Nanobody mutations at the surface of a Flavobacteriales plasmid stabilization protein

The surface that the nanobody covered on its target, a plasmid stabilization protein from Flavobacteriales, consisted of an N-terminal strand and a helical face where aromatic and aliphatic side chains lay among acidic ones. All structures and outcomes here were computed, by predicting each complex and scoring its interface, and none was measured.

The target sequence was: MEIVWSKEILRNYLGVLDYLFEHWSVKEIESFENTFDNLIARIKEHKEICPKSLLLNYRKCLIDKNNSLIYQEVNDVIFLIAIIDNKSLHQY

The starting nanobody, numbered sequentially along its chain like the target, was: EVQVVESGGGLVQPGGSLRLSCAASGFTFSDILITMGWYRQAPGNQHERVAIIIYNGKTDYPDSVKGRFTISRDNAKNTGYLQMNSLKSEDTAVYYCATRVLRLRGGPPDYWGQGTQVTVSS

In the starting model, the binder's CDR3 ran along the target strand, making backbone hydrogen bonds to Ile3 and Trp5, while its Arg100 reached the target's Tyr13, Glu33 and Asp37. CDR2 covered the target's Leu14, Asp18, Phe21, Glu22 and Val26. The binder's Ile32 in CDR1 rested on target Leu10, and its framework Arg49 met target Val26 and Glu30. Each trial made one mutation in the parent sequence, meaning the best design up to that point.

The first trial made D110R in CDR3, where the binder's aspartate sat close to the like charge of target Asp37. The mutant scored about level with the parent sequence and was not kept. The arginine formed a salt bridge with target Glu33, while elsewhere the binder's Tyr55 lost its hydrogen bond to the backbone of target Leu14. The gain and loss may have offset each other, or the charges at this position may have mattered little.

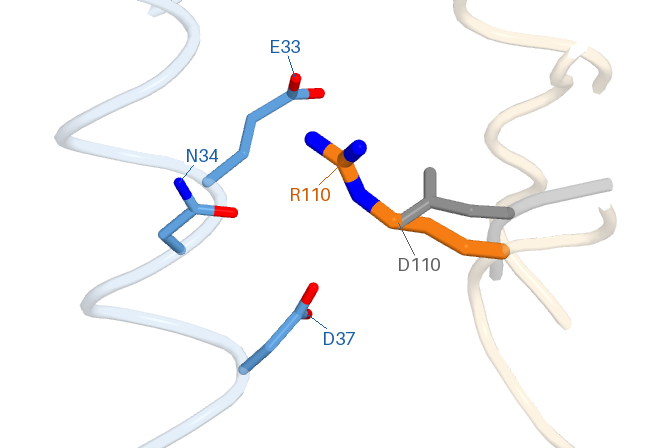
D110R is shown beside target Glu33, Asn34 and Asp37, with the old side chain in gray, the new one in orange and the target's residues in blue. Throughout, dashed lines are the polar contacts of just the one model drawn; the text counts only contacts that most of the models share.

R105G removed a CDR3 side chain that had formed a salt bridge with Glu2 on the target strand. This was predicted to diminish binding, and Arg105 stayed. The mutant could not be placed reliably on the target, so its contacts were unknown. Losing the charge pair was a plausible cause, although glycine could also have loosened the stretch of loop that paired with the strand.

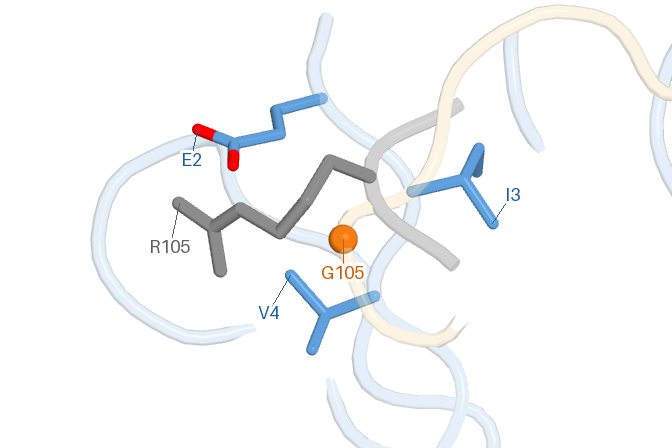
R105G is shown with target Glu2, Ile3 and Val4.

In CDR2, Y55E replaced a tyrosine that lay against target Leu14 and Asp18 and hydrogen bonded to both, to the leucine through its backbone. The change was computed to be unfavorable and was dropped. No dependable model of the complex emerged. Glutamate would have given up the ring's packing and brought a negative charge next to Asp18, either of which could have hurt.

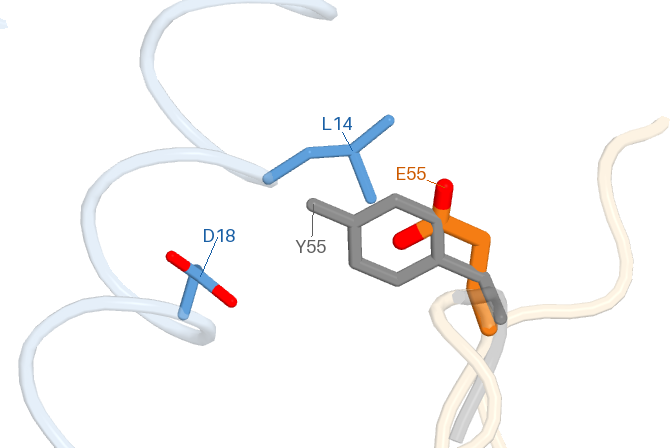
Y55E is shown with target Leu14 and Asp18.

The next trial, K58W, altered a CDR2 lysine that rested on target Phe21 and made a salt bridge with target Glu22. It scored far below the parent sequence, which was retained. The binder's position became uncertain, leaving the reason to inference. Lysine offers both a flexible hydrocarbon stem for an aromatic ring and a charged tip for a carboxylate, whereas tryptophan lacks the charge and may have been too bulky.

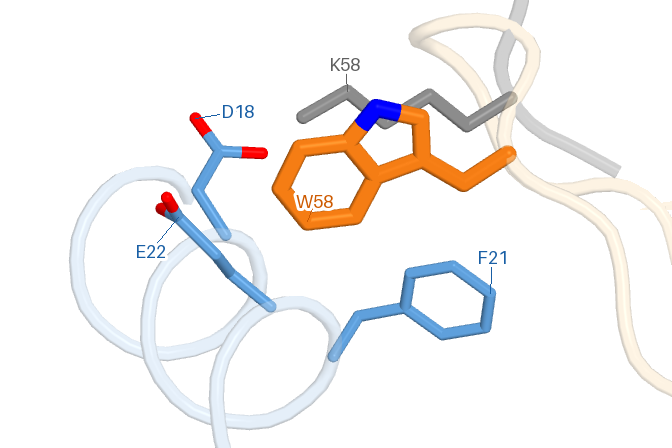
K58W is shown with target Asp18, Phe21 and Glu22.

R103H changed a CDR3 arginine that only grazed target Trp5. The mutation was predicted to boost binding, and His103 became part of the parent sequence. The histidine made equally slight contact with Trp5, so the contacts did not explain the gain. An effect on the loop's preferred shape was one possibility.

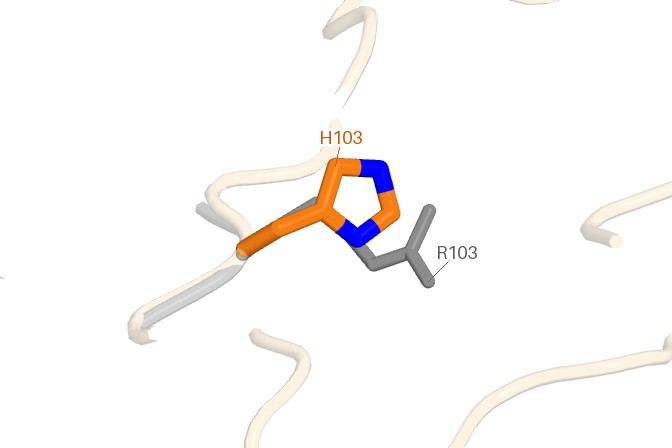
R103H is shown with no target residue near enough to be drawn.

G106K put a long, charged side chain on a CDR3 glycine that, in the new parent sequence, made only marginal contact with target Ile3. The result was computed to be strongly unfavorable, and the glycine was kept. Lysine also did no more than brush Ile3, so no change in contacts accounted for the drop. Since Gly106 had made a backbone hydrogen bond to Ile3 in the starting model, the loop may have needed glycine's small size or backbone freedom to lie along the strand.

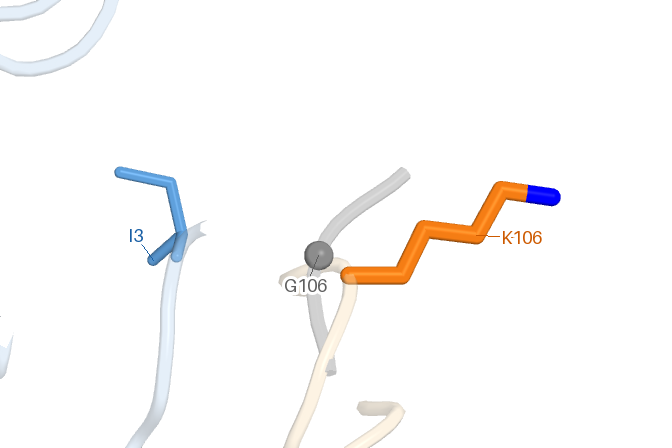
G106K is shown with target Ile3.

Nearby in CDR3, L104T replaced a leucine that both packed against target Trp5 and shared a backbone hydrogen bond with it. This variant scored below the parent sequence and was set aside. Threonine preserved both kinds of contact, so any difference was subtler. Its shorter, more polar side chain probably covered the indole ring less well.

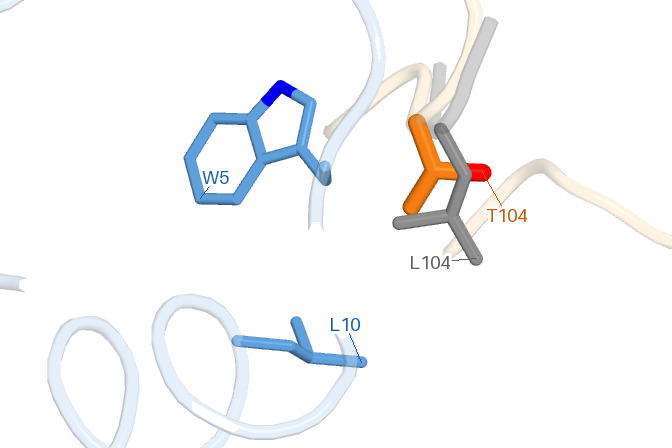
L104T is shown with target Trp5 and Leu10.

Y55R returned to the CDR2 tyrosine, which at this stage touched target Leu14 and hydrogen bonded to target Asp18. Binding was predicted to diminish sharply, and the mutation was discarded. The prediction gave no trustworthy arrangement of the two proteins. A positive charge might have seemed a good match for Asp18, but with both glutamate and arginine scoring lower, the tyrosine's shape and hydroxyl looked more important than charge.

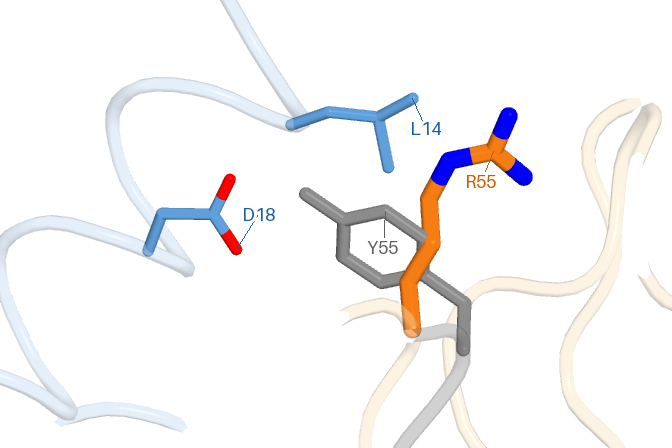
Y55R is shown with target Leu14 and Asp18.

D60V exchanged a CDR2 aspartate, which lay against target Val26, for a hydrophobic residue of similar size. It scored far below the parent sequence and was not carried forward. The valine touched target Phe21 as well as Val26, so the contacts alone gave no reason for the loss. Aspartate may have supported the binder's local structure in a way that a branched, nonpolar side chain could not.

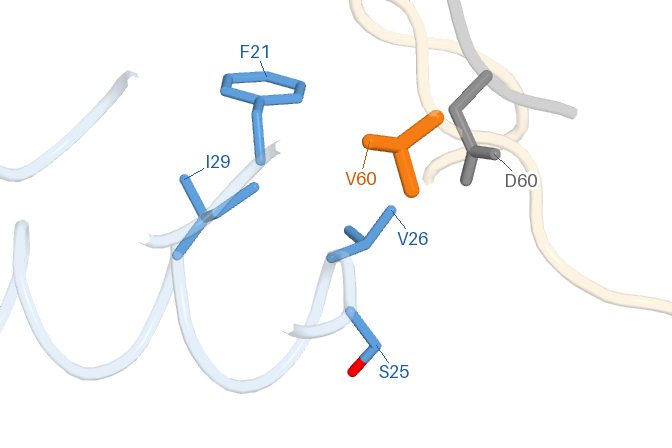
D60V is shown with target Phe21, Ser25, Val26 and Ile29.

At the same position, D60E kept the charge of the aspartate beside target Val26 and lengthened the side chain by one carbon. The mutation was computed to be unfavorable, so Asp60 remained. Glutamate still packed against Val26 and added a hydrogen bond to its backbone. Both replacements had thus gained a contact and lost ground, which suggested that the site suited a short acidic residue, with the milder loss coming when the charge was preserved.

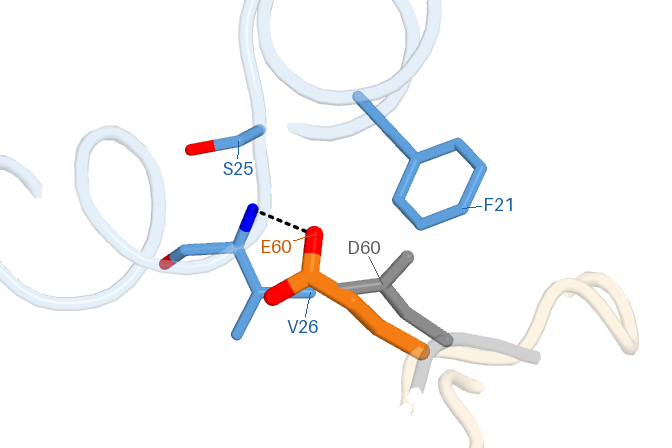
D60E is shown with target Phe21, Ser25 and Val26.

D110T revisited the CDR3 aspartate, which had no consistent contact with the target in the current parent sequence. The substitution was predicted to diminish binding and was left out. Threonine found no stable partner either, although the binder's neighboring Pro109 now lay against target Asp37. The cause was unclear, but neither mutation at position 110 had shown any benefit from removing its negative charge.

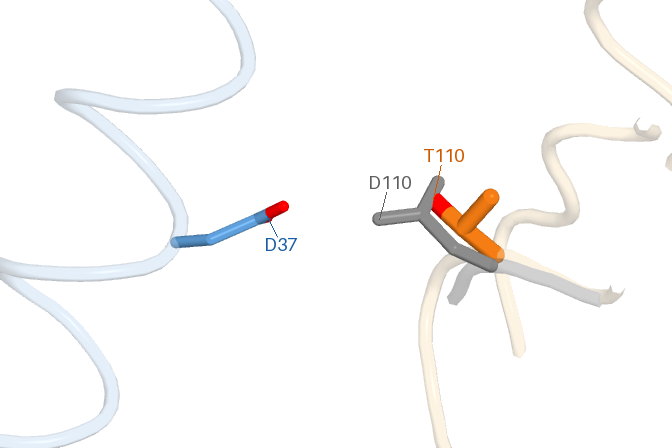
D110T is shown with target Asp37.

With Y55K, a lysine took the place of the CDR2 tyrosine that contacted target Leu14 and Asp18. The computed effect was strongly unfavorable, and the parent sequence stood. The complex could not be modelled with confidence. The result echoed that of arginine and suggested again that a flexible cation could not stand in for a ring that packed on the helix while presenting a hydrogen bond donor.

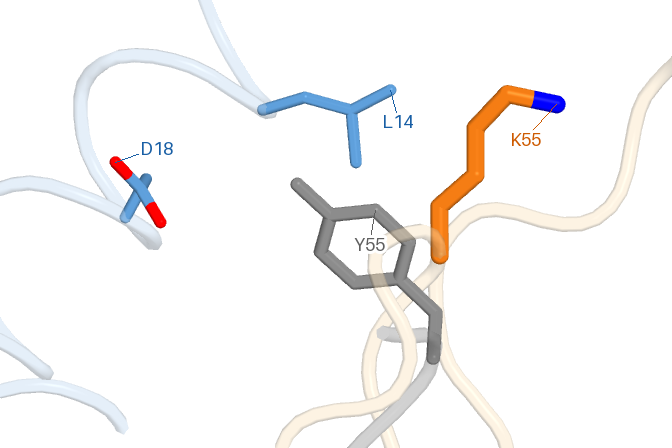
Y55K is shown with target Leu14 and Asp18.

T35H changed a CDR1 threonine that had made no lasting contact with the target. This mutant scored above the parent sequence and replaced it, carrying His35 along with His103. The histidine packed against target Glu33 and hydrogen bonded to it. Its greater reach probably let it bridge a gap that threonine could not, adding a polar contact without giving up an existing one.

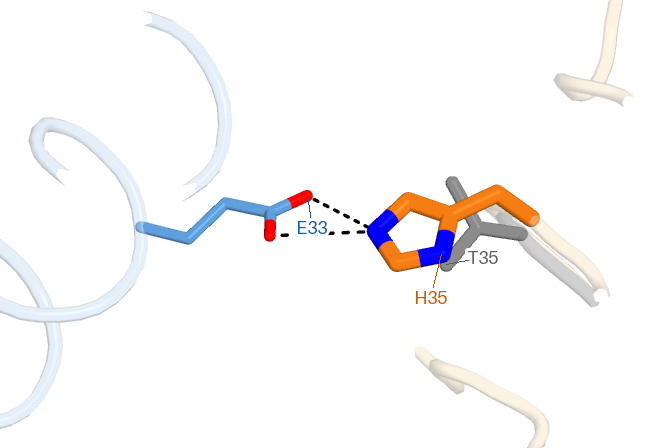
T35H is shown with target Glu33.

Y55T put a small hydroxyl-bearing residue in place of the CDR2 tyrosine, which in the updated model packed on target Leu14 and hydrogen bonded to its backbone and to target Asp18. The mutation was predicted to diminish binding and was not adopted. Threonine made only faint contact with Leu14 and neither hydrogen bond. A hydroxyl was apparently of little use without the ring to carry it to the helix, and loss of that ring was common to all four replacements.

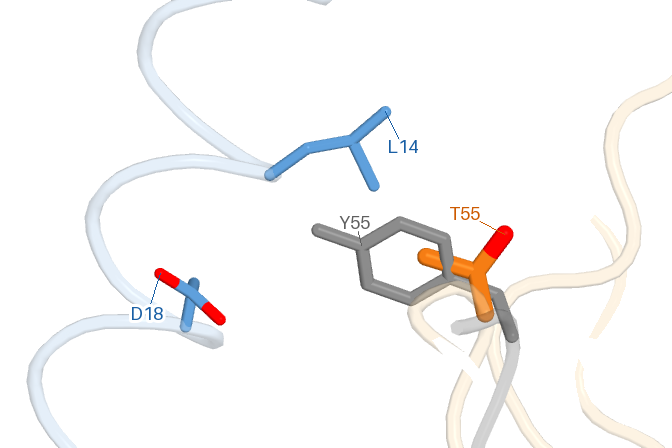
Y55T is shown with target Leu14 and Asp18.

Next door in CDR2, N56Q lengthened an asparagine that hydrogen bonded to target Asp18. It scored below the parent sequence, and Asn56 was retained. Glutamine kept the hydrogen bond, but contacts shifted in CDR3: the binder's Leu102 traded target Tyr13 for Leu10, and its Pro108 took up packing on target Trp5 as its Leu104 lost it. Fitting the longer amide may have nudged the whole binder into a poorer seat.

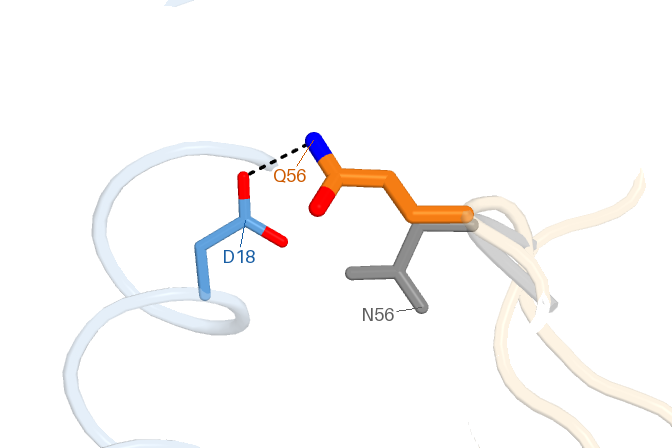
N56Q is shown with target Asp18.

K58R swapped one positive residue for another at the CDR2 site that touched target Phe21 and paired with target Glu22. Predicted binding was essentially unchanged, and the lysine stayed. Arginine reproduced both interactions, while the binder's Leu102 picked up a contact with target Leu10. Set beside the tryptophan result, this suggested that either long cationic side chain could serve here.

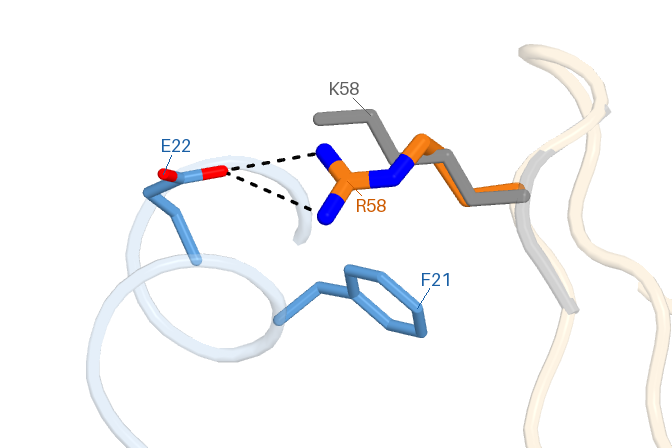
K58R is shown with target Phe21 and Glu22.

L102I moved the branch point of a CDR3 side chain that lay against target Trp5 and Tyr13. The change was computed to be favorable, and Ile102 joined the parent sequence. Isoleucine held both aromatic contacts and also reached target Leu10, although the binder's Tyr55 lost its hydrogen bond to the backbone of target Leu14. A closer fit to this hydrophobic patch was the likely reason. Merely touching Leu10 was probably not enough, since leucine had done so in the preceding trial without a gain.

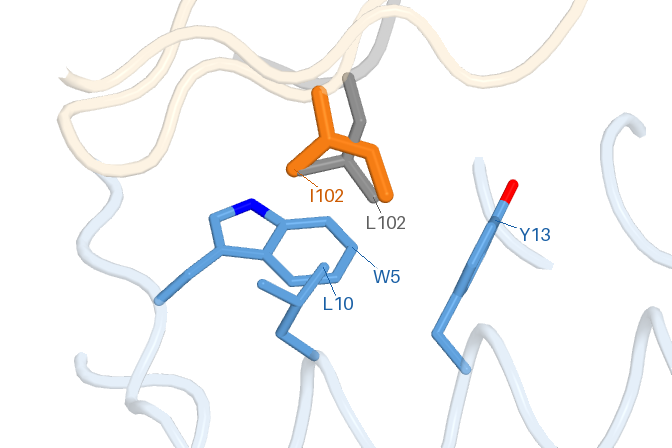
L102I is shown with target Trp5, Leu10 and Tyr13.

K58R was then tried in the parent sequence containing Ile102, where the lysine still met target Phe21 and Glu22. The two designs scored about the same, and the mutation was not taken up. Arginine once more made the same packing contact and salt bridge, supporting the view that the two residues were interchangeable at this site.

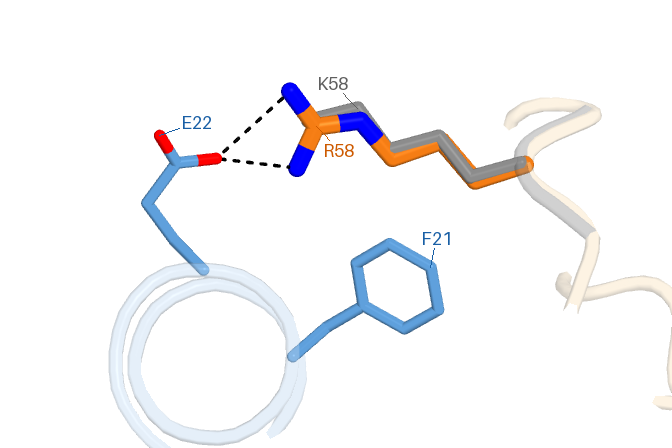
K58R in the Ile102 background is shown with target Phe21 and Glu22.

The best design overall carried T35H, L102I and R103H. It scored far above the starting nanobody, and its interface was predicted with confidence. Its sequence was: EVQVVESGGGLVQPGGSLRLSCAASGFTFSDILIHMGWYRQAPGNQHERVAIIIYNGKTDYPDSVKGRFTISRDNAKNTGYLQMNSLKSEDTAVYYCATRVIHLRGGPPDYWGQGTQVTVSS

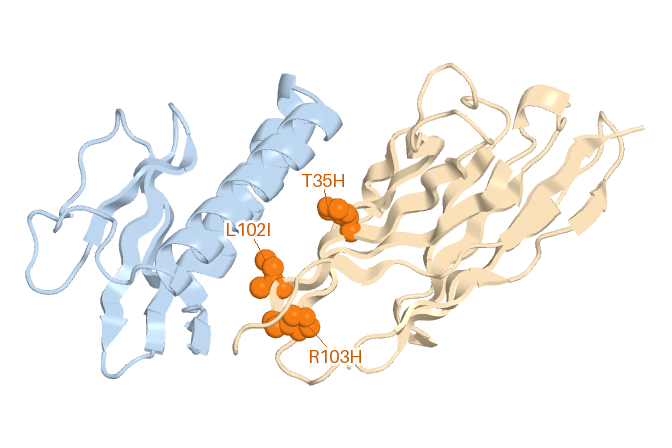
The whole final complex is shown with the target in pale blue, the binder in pale orange and the side chains that differ from the start as orange spheres.

Taken together, the predictions favored a binder whose CDR3 paired with the target strand and covered the hydrophobic patch beside it. That meant isoleucine at binder position 102 against target Trp5, Leu10 and Tyr13, leucine at 104 over Trp5, arginine at 105 for Glu2, and glycine at 106 next to Ile3. Histidine was preferred to arginine at 103 for reasons the contacts did not reveal. On the helical face, the models favored tyrosine at binder position 55 and asparagine at 56 around target Asp18, lysine or arginine at 58 across Phe21 and Glu22, aspartate at 60 beside Val26, and histidine at 35 for Glu33. The binder's Ile32, Arg49, Ile52, Ile54 and Arg100 also formed part of the interface but were never varied.

The predictions weighed most heavily against a positive residue in place of binder Tyr55, tryptophan at 58, valine at 60 and lysine at 106. They also disfavored glutamate or threonine at 55, longer side chains at 56 and 60, and smaller ones at 104 and 105, and they gave no reward for either replacement of Asp110. Although this target surface was acidic, adding lysine or arginine never improved predicted binding. The models instead favored keeping the existing salt bridges and matching each side chain's length and shape to its site.